Side-chain substitutions in a nanobody against a thioredoxin-like domain

The target was a thioredoxin-like fold domain-containing protein, and the binder was a nanobody (VHH) of 114 residues. All structures and outcomes here are computational predictions rather than measurements, so experiments might show different effects on binding.

Target sequence: MKKIEVLGTGCKKCTVTAEQITTIAKELGTDVEVTKVTDPQIIMQYQVMSTPAVAVNGKLAHSGGIPDRKKIEAILKA

Starting nanobody sequence: QVQLVESGGGLVQVGGSLRLSCVVSGSISDIYYIGWYRQAPGKRREMVADIDSKGNPEYAGSVKGRFTISRDNAKKTSYLQMNNVKPEDTGVYYCRLLTFGDYWGQGTQVTVSS

Here is the predicted structure of the unmutated complex.
Amino acid sequence: MKKIEVLGTGCKKCTVTAEQITTIAKELGTDVEVTKVTDPQIIMQYQVMSTPAVAVNGKLAHSGGIPDRKKIEAILKA
Amino acid sequence: QVQLVESGGGLVQVGGSLRLSCVVSGSISDIYYIGWYRQAPGKRREMVADIDSKGNPEYAGSVKGRFTISRDNAKKTSYLQMNNVKPEDTGVYYCRLLTFGDYWGQGTQVTVSS
Repeated sequence: MKKIEVLGTGCKKCTVTAEQITTIAKELGTDVEVTKVTDPQIIMQYQVMSTPAVAVNGKLAHSGGIPDRKKIEAILKA
Repeated sequence: QVQLVESGGGLVQVGGSLRLSCVVSGSISDIYYIGWYRQAPGKRREMVADIDSKGNPEYAGSVKGRFTISRDNAKKTSYLQMNNVKPEDTGVYYCRLLTFGDYWGQGTQVTVSS
């Protein structure tokens, strides 16, 4: 099971990102736990430049906006 | 590439009705969010209505009860039905799409005349 954190202050983009990851993980048969992280102190620890950002098992994998499908698949494959 | 084409704007009398359409084209799989926003002269662009992937709508308080948003996933189209329009509804209406990116249409002018 991969632990996926979607980092951001709860905007529409962050909600969409979490939904996309959940949907694609089901399509690929990947076992994931997707959590939205809105706490600014936690987000700062990842040193993200802009949100939404995505962390996998505590390590930053993407930042700077809604990831495209290829990026989501790569996140799930790793 | 993703393109959004708004249509249905124009001149409408106070109390009248108008239906806006946003057609989404391009190589996309799923549409996770469609929103309608508007911008009046001298004001910031504001959300009017949006609808999520499950079909759940949200409305700005100023349009609640008068406007209805819908989506047709098979046609990749969103509609904004504007009823009982008021002068403050005048502005450029923009379609916004969240899929694997954040996309905006070119806007369609709505002018409410007395």

Residues are numbered sequentially along each chain, not by an antibody convention. The site on the target comprised the helical residues Lys12, Lys13, Val16, Glu19, Gln20, Thr23, Ile24, Arg69 and Ile72, and a loop from Ile66 to Asp68.

In the starting model, the binder's CDR1 rested Tyr32 and Tyr33 against the target. In CDR2, Asp50 and Glu58 formed salt bridges with target Lys12, and Ser53 hydrogen-bonded to target Glu19. CDR3 packed through Leu98 and Phe100, while its Asp102 paired with target Lys13. Each design was made from, and compared with, the best one so far, called the working design. Substitutions always refer to the binder.

Design 1. When G101D was modeled, the complex was destabilized. Gly101 in CDR3 had only grazed target Ile66, and with aspartate the binder could not be placed reliably. A carboxylate may be unwelcome near that nonpolar residue, or the loop may need glycine's backbone freedom.

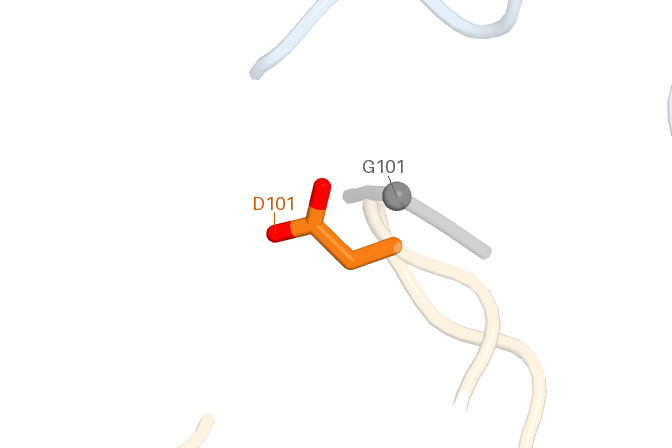
Close-up of G101D, with no target residue near enough to draw; in all close-ups the old side chain is gray, the new one orange and target residues blue. These views use one predicted model apiece and draw its polar contacts as dashes; a bond that most other predictions lack is treated as absent in the text.

Design 2. Predicted affinity fell sharply following S53H/F100L/D102P, and no dependable binding mode remained. Ser53 had hydrogen-bonded to target Glu19, Phe100 had packed against target Gln20, Ile24, Asp68, Arg69 and Ile72, and Asp102 had formed a salt bridge with target Lys13. With all three altered together, the loss could not be assigned to any one.

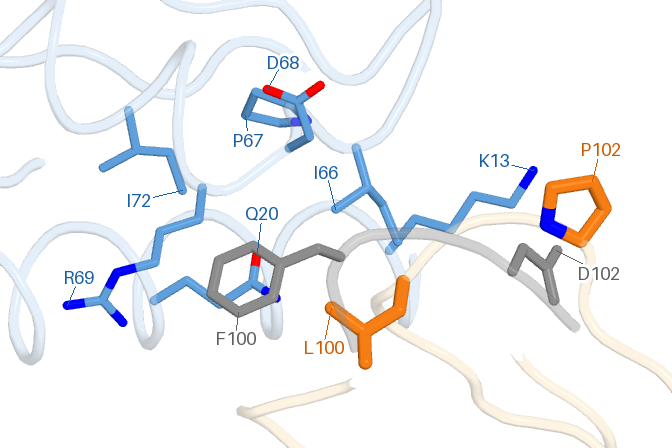
F100L/D102P overlaid on the earlier design's pose, with target residues including Lys13, Gln20, Arg69 and Ile72.

Design 3. With L98T, the target was expected to be held much more weakly. Leu98 in CDR3 had lain against target Lys12, Lys13 and Val16, whereas the threonine variant had no well-defined placement. The shorter, more polar side chain probably could not cover the valine and the hydrocarbon stems of the lysines.

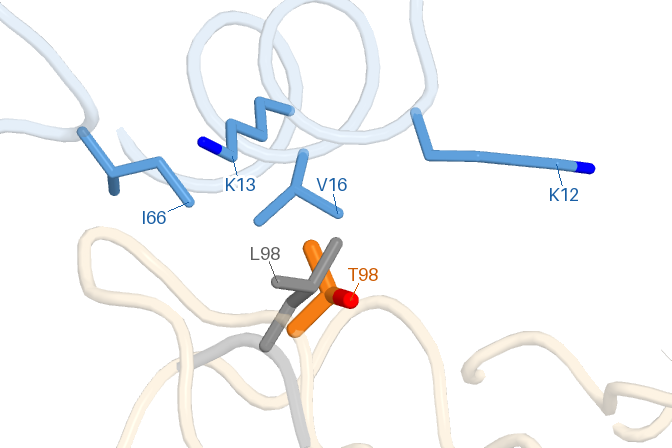
L98T overlaid on the earlier design's pose, with target Lys12, Lys13, Val16 and Ile66.

Design 4. The binding outlook for L98Y was likely positive. Tyrosine kept leucine's contacts with target Lys12, Lys13 and Val16 and also reached Ile66, suggesting that the ring covered this patch more fully. The backbone hydrogen bond to target Gln20 shifted from binder Thr99 to Phe100, and binder Asp102 stopped packing against Lys13 but kept its salt bridge. This became the working design.

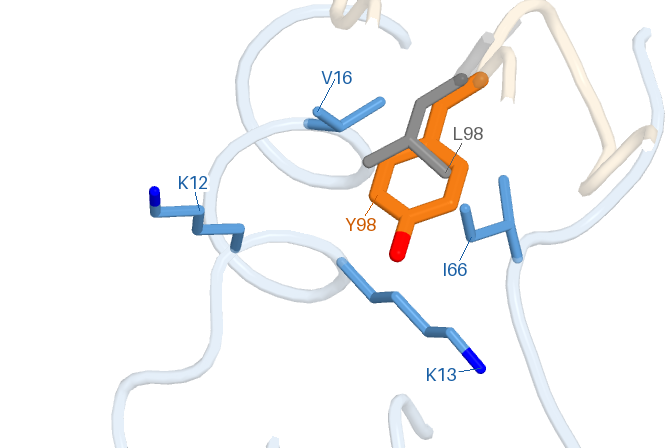
L98Y beside target Lys12, Lys13, Val16 and Ile66.

Design 5. Modeling G101E strongly destabilized the complex. Gly101 had lightly brushed target Ile66 and Pro67, and glutamate left the binder's position uncertain. Both acidic replacements had now scored as setbacks, though it remained unclear whether the cause was charge, bulk or the loss of glycine's flexibility.

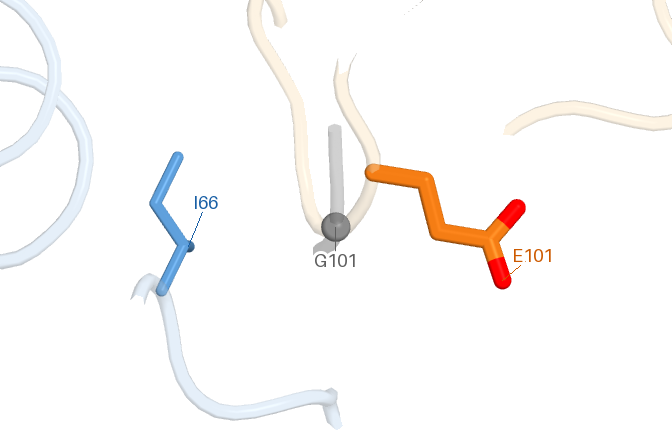
G101E beside target Ile66.

Design 6. Relative to the working design, predicted affinity increased following I31L. Neither isoleucine nor leucine at this CDR1 position made lasting contact with the target, so the contacts did not explain the gain. An effect on loop shape was possible. The substitution was carried forward.

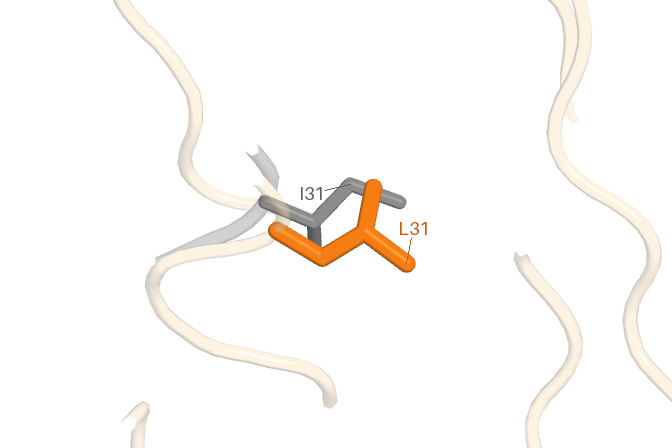
I31L, with no target residue near enough to draw.

Design 7. With D30K, the target was predicted to be held about equally tightly. Asp30 in CDR1 had been near the like-charged target Glu27 in the starting model, but by now had no persistent contact, and lysine made none. That probably explains why reversing the charge mattered little. The working design was unchanged.

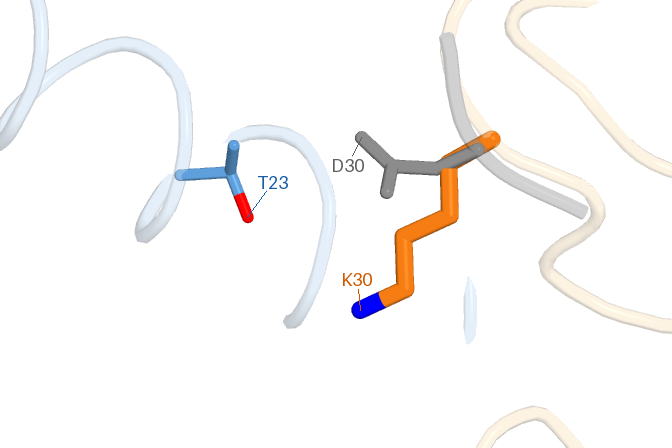
D30K with target Thr23.

Design 8. Y98W had a likely negative outlook for binding. Tryptophan packed against the same target residues as tyrosine, namely Lys12, Lys13, Val16 and Ile66, and binder Tyr32 gained a hydrogen bond to target Thr23. However, binder Tyr33 and Asp50 both stopped packing against Lys12. The larger ring may have disturbed the fit around that lysine, so Tyr98 was kept.

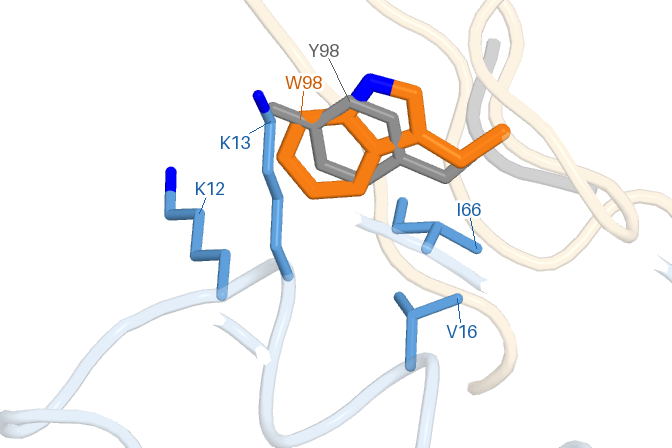
Y98W beside target Lys12, Lys13, Val16 and Ile66.

Design 9. When G55D was modeled, the complex was essentially unaffected. This CDR2 position did not engage the target consistently as either glycine or aspartate, so the added charge apparently had no partner. It was not adopted.

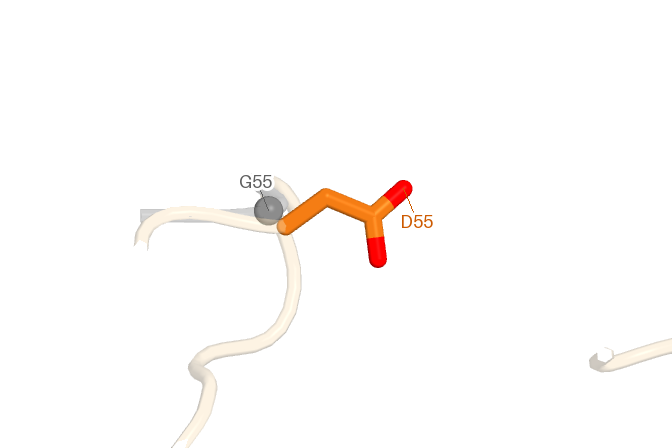
G55D, with no target residue near enough to draw.

Design 10. Computed affinity dropped steeply following Y32R/S53D/D102Q, and the bound arrangement became unreliable. Tyr32 had packed against target Val16, Glu19 and Gln20. The substitutions removed that ring, put an acid in place of the serine bonded to target Glu19, and neutralized a partner of target Lys13. Each was a plausible cause, but none was tested alone.

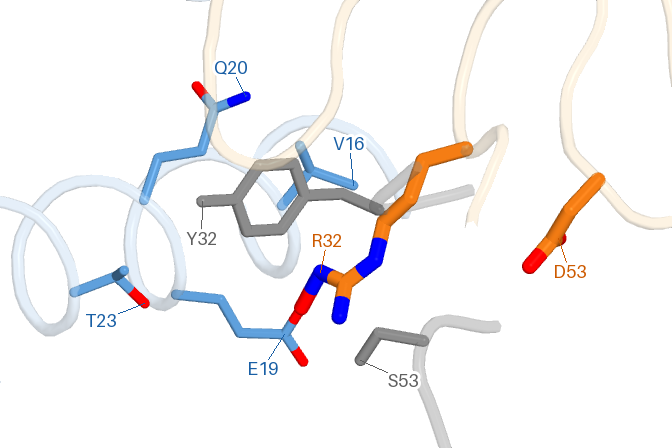
Y32R/S53D with target Val16, Glu19, Gln20 and Thr23.

Design 11. With F100Y, the model indicated that the target would be held about as tightly as before. Tyrosine preserved the backbone hydrogen bond to target Gln20 and the packing against Gln20, Ile24, Asp68, Arg69 and Ile72. The shared aromatic ring seemed to do the work, with the hydroxyl adding no new contact. Phe100 was retained.

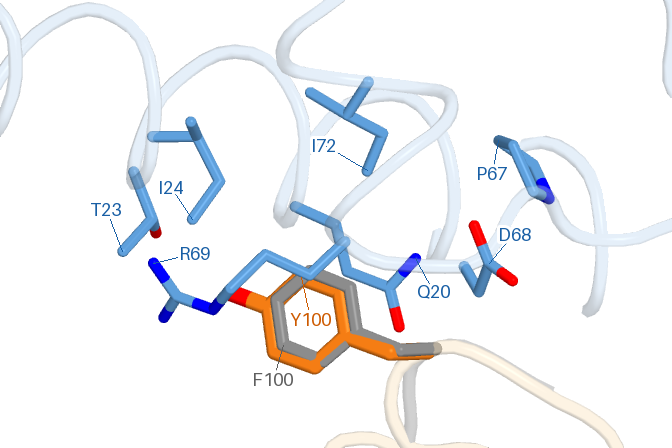
F100Y among target residues including Gln20, Ile24, Asp68, Arg69 and Ile72.

Design 12. The binding outlook for I28V/D30K/T99Y was likely positive. CDR1 positions 28 and 30 made no stable target contact before or after. In CDR3, Thr99 had just touched target Gln20, and tyrosine extended this light contact to Arg69. D30K alone had been neutral, but the individual contributions to this gain were unresolved. All three substitutions entered the working design.

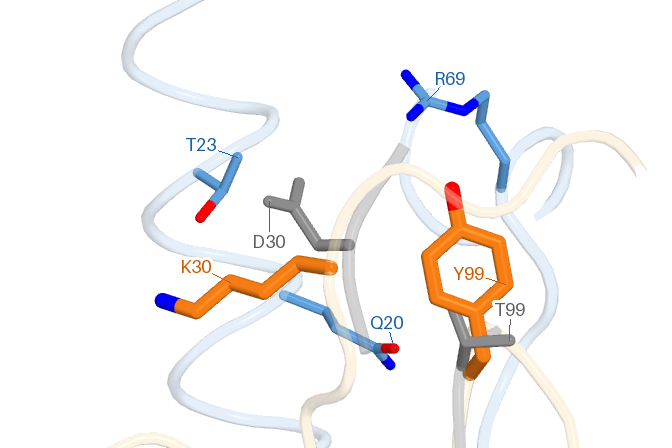
T99Y/D30K with target Gln20, Thr23 and Arg69.

Design 13. Y33S greatly destabilized the modeled complex. Tyr33 in CDR1 had packed against target Lys12, whereas serine made only glancing contact with Lys12 and Val16. An aromatic ring offers a broad face to a lysine side chain, which serine was presumably too small to replace.

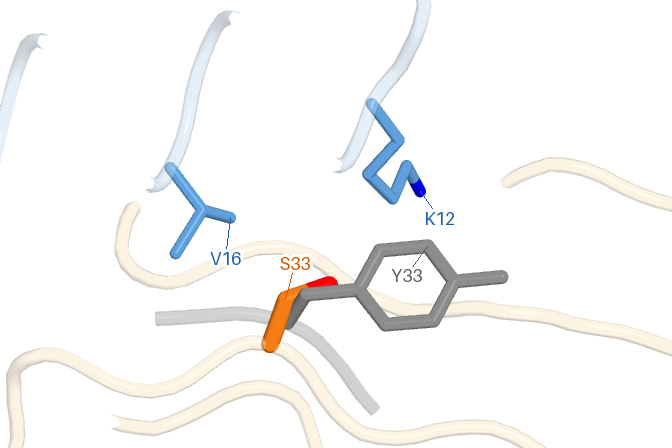
Y33S beside target Lys12 and Val16.

Design 14. Predicted affinity decreased greatly following Y98D. Tyrosine had covered target Lys12, Lys13, Val16 and Ile66, and with aspartate no convincing complex emerged. Although two lysines were adjacent, a negative charge was no substitute for the ring. Together with the threonine and tryptophan results, this suggested a need for a sizeable, mostly nonpolar side chain, with an upper limit on bulk.

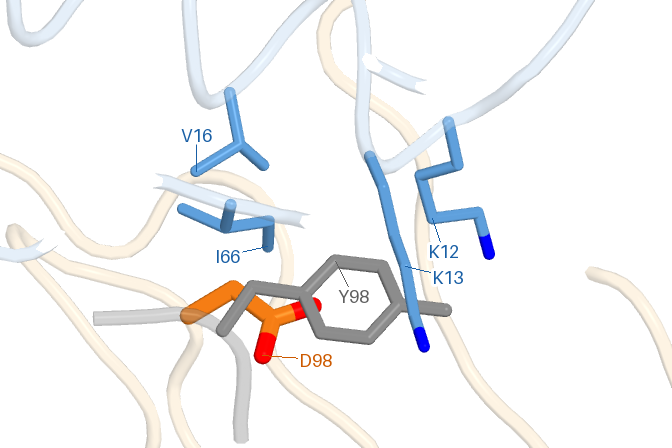
Y98D beside target Lys12, Lys13, Val16 and Ile66.

Design 15. With Y99Q, the target was expected to be held more weakly. Glutamine kept the slight contact with target Gln20 but lost the one with Arg69. This suggested that Tyr99 contributed despite its peripheral position, perhaps by bringing its ring near the arginine. Tyrosine was kept.

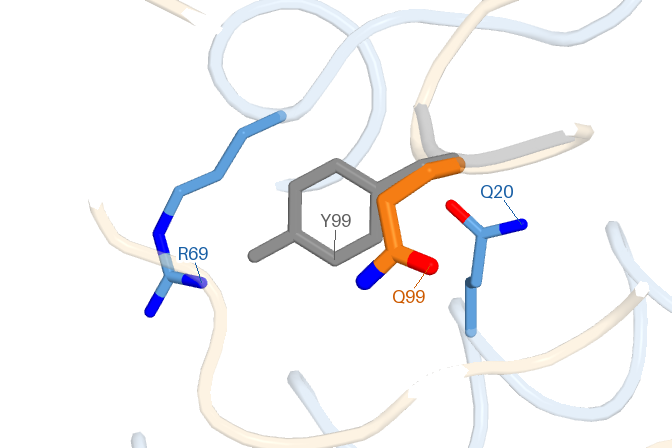
Y99Q with target Gln20 and Arg69.

Design 16. R96V had a likely neutral outlook for binding. Arg96 in CDR3 had sat near the like-charged target Lys13, and valine had no regular target contact. Binder Asp50 also stopped packing against target Lys12. Any relief of repulsion may have been small or offset by that loss, and Arg96 remained.

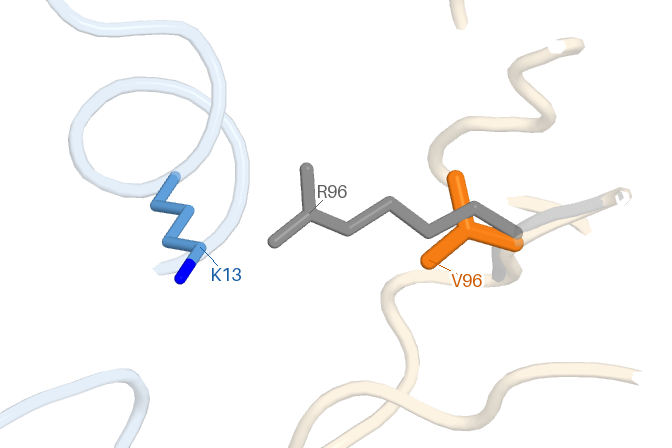
R96V with target Lys13.

Design 17. When Y32H was modeled, the complex was markedly destabilized. Tyr32 had spanned target Val16, Glu19 and Gln20, while histidine only skimmed Glu19. Its smaller, more polar ring was apparently unable to cover that face of the helix.

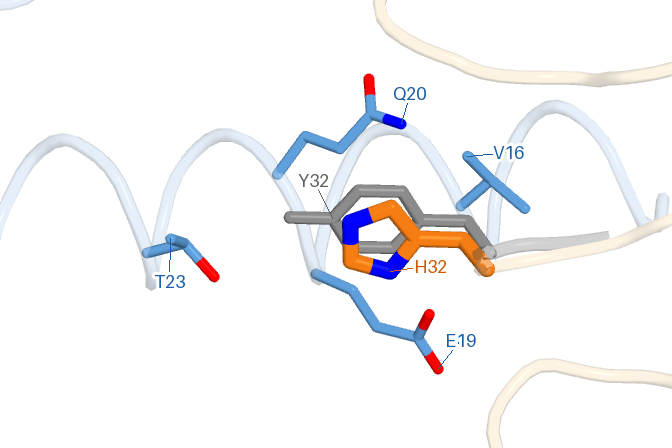
Y32H with target Val16, Glu19, Gln20 and Thr23.

Design 18. Computed affinity was much lower following D50Y/E58Y/R96Q, and the binder could not be positioned with confidence. Both CDR2 acids that had formed salt bridges with target Lys12 were removed, along with the arginine near target Lys13. Since R96V had been neutral, loss of the acids or crowding by the new rings was the likelier cause, although no substitution here was tested alone.

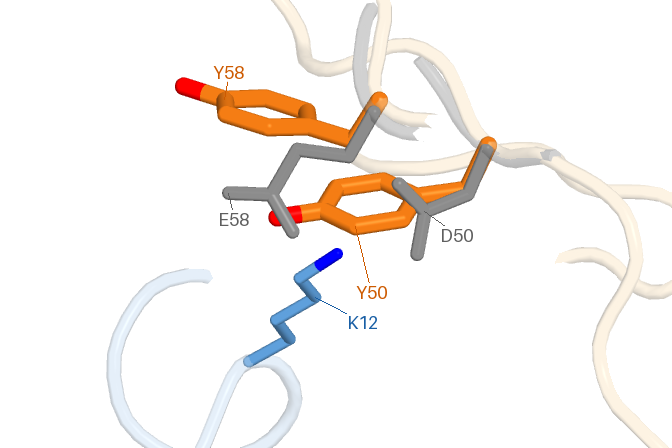
D50Y/E58Y overlaid on the earlier design's pose, with target Lys12.

Design 12 was the best overall, carrying I28V/D30K/I31L/L98Y/T99Y relative to the start. It was predicted to bind far better than the starting nanobody, and its interface was modeled with confidence.

Final nanobody sequence: QVQLVESGGGLVQVGGSLRLSCVVSGSVSKLYYIGWYRQAPGKRREMVADIDSKGNPEYAGSVKGRFTISRDNAKKTSYLQMNNVKPEDTGVYYCRLYYFGDYWGQGTQVTVSS

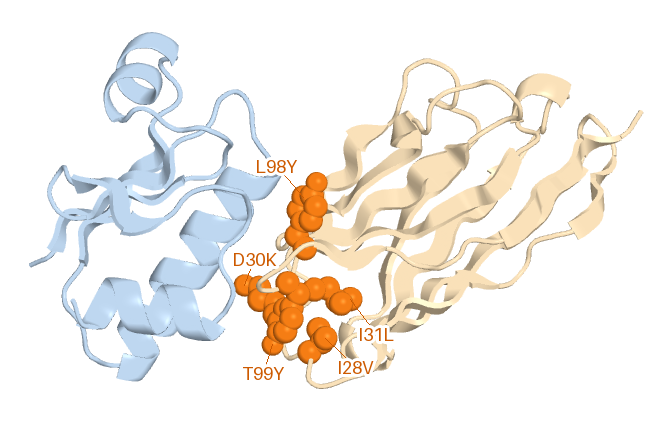
The whole final complex, with the target pale blue, the binder pale orange and the side chains that differ from the start as orange spheres.

For this target, the predictions favored aromatic side chains laid across the helical surface. At binder position 98, tyrosine best covered target Lys12, Lys13, Val16 and Ile66, ahead of leucine and tryptophan. Tyrosine was also preferred at 32, against target Val16, Glu19 and Gln20, and at 33, against Lys12. Position 100 accepted phenylalanine or tyrosine against target Gln20, Ile24, Asp68, Arg69 and Ile72. Smaller roles went to Tyr99 near target Arg69 and to Leu31, whose benefit was unexplained.

The favored designs also kept polar partners for the target's charges: Asp50 and Glu58 for Lys12, Asp102 for Lys13, and Ser53 for Glu19. These were only replaced in combinations, so their individual importance was uncertain. Binder positions 30, 55 and 96 tolerated the single substitutions tried. The predictions argued against small polar or acidic residues at 98, smaller and more polar replacements for Tyr32 or Tyr33, and acidic side chains in place of Gly101.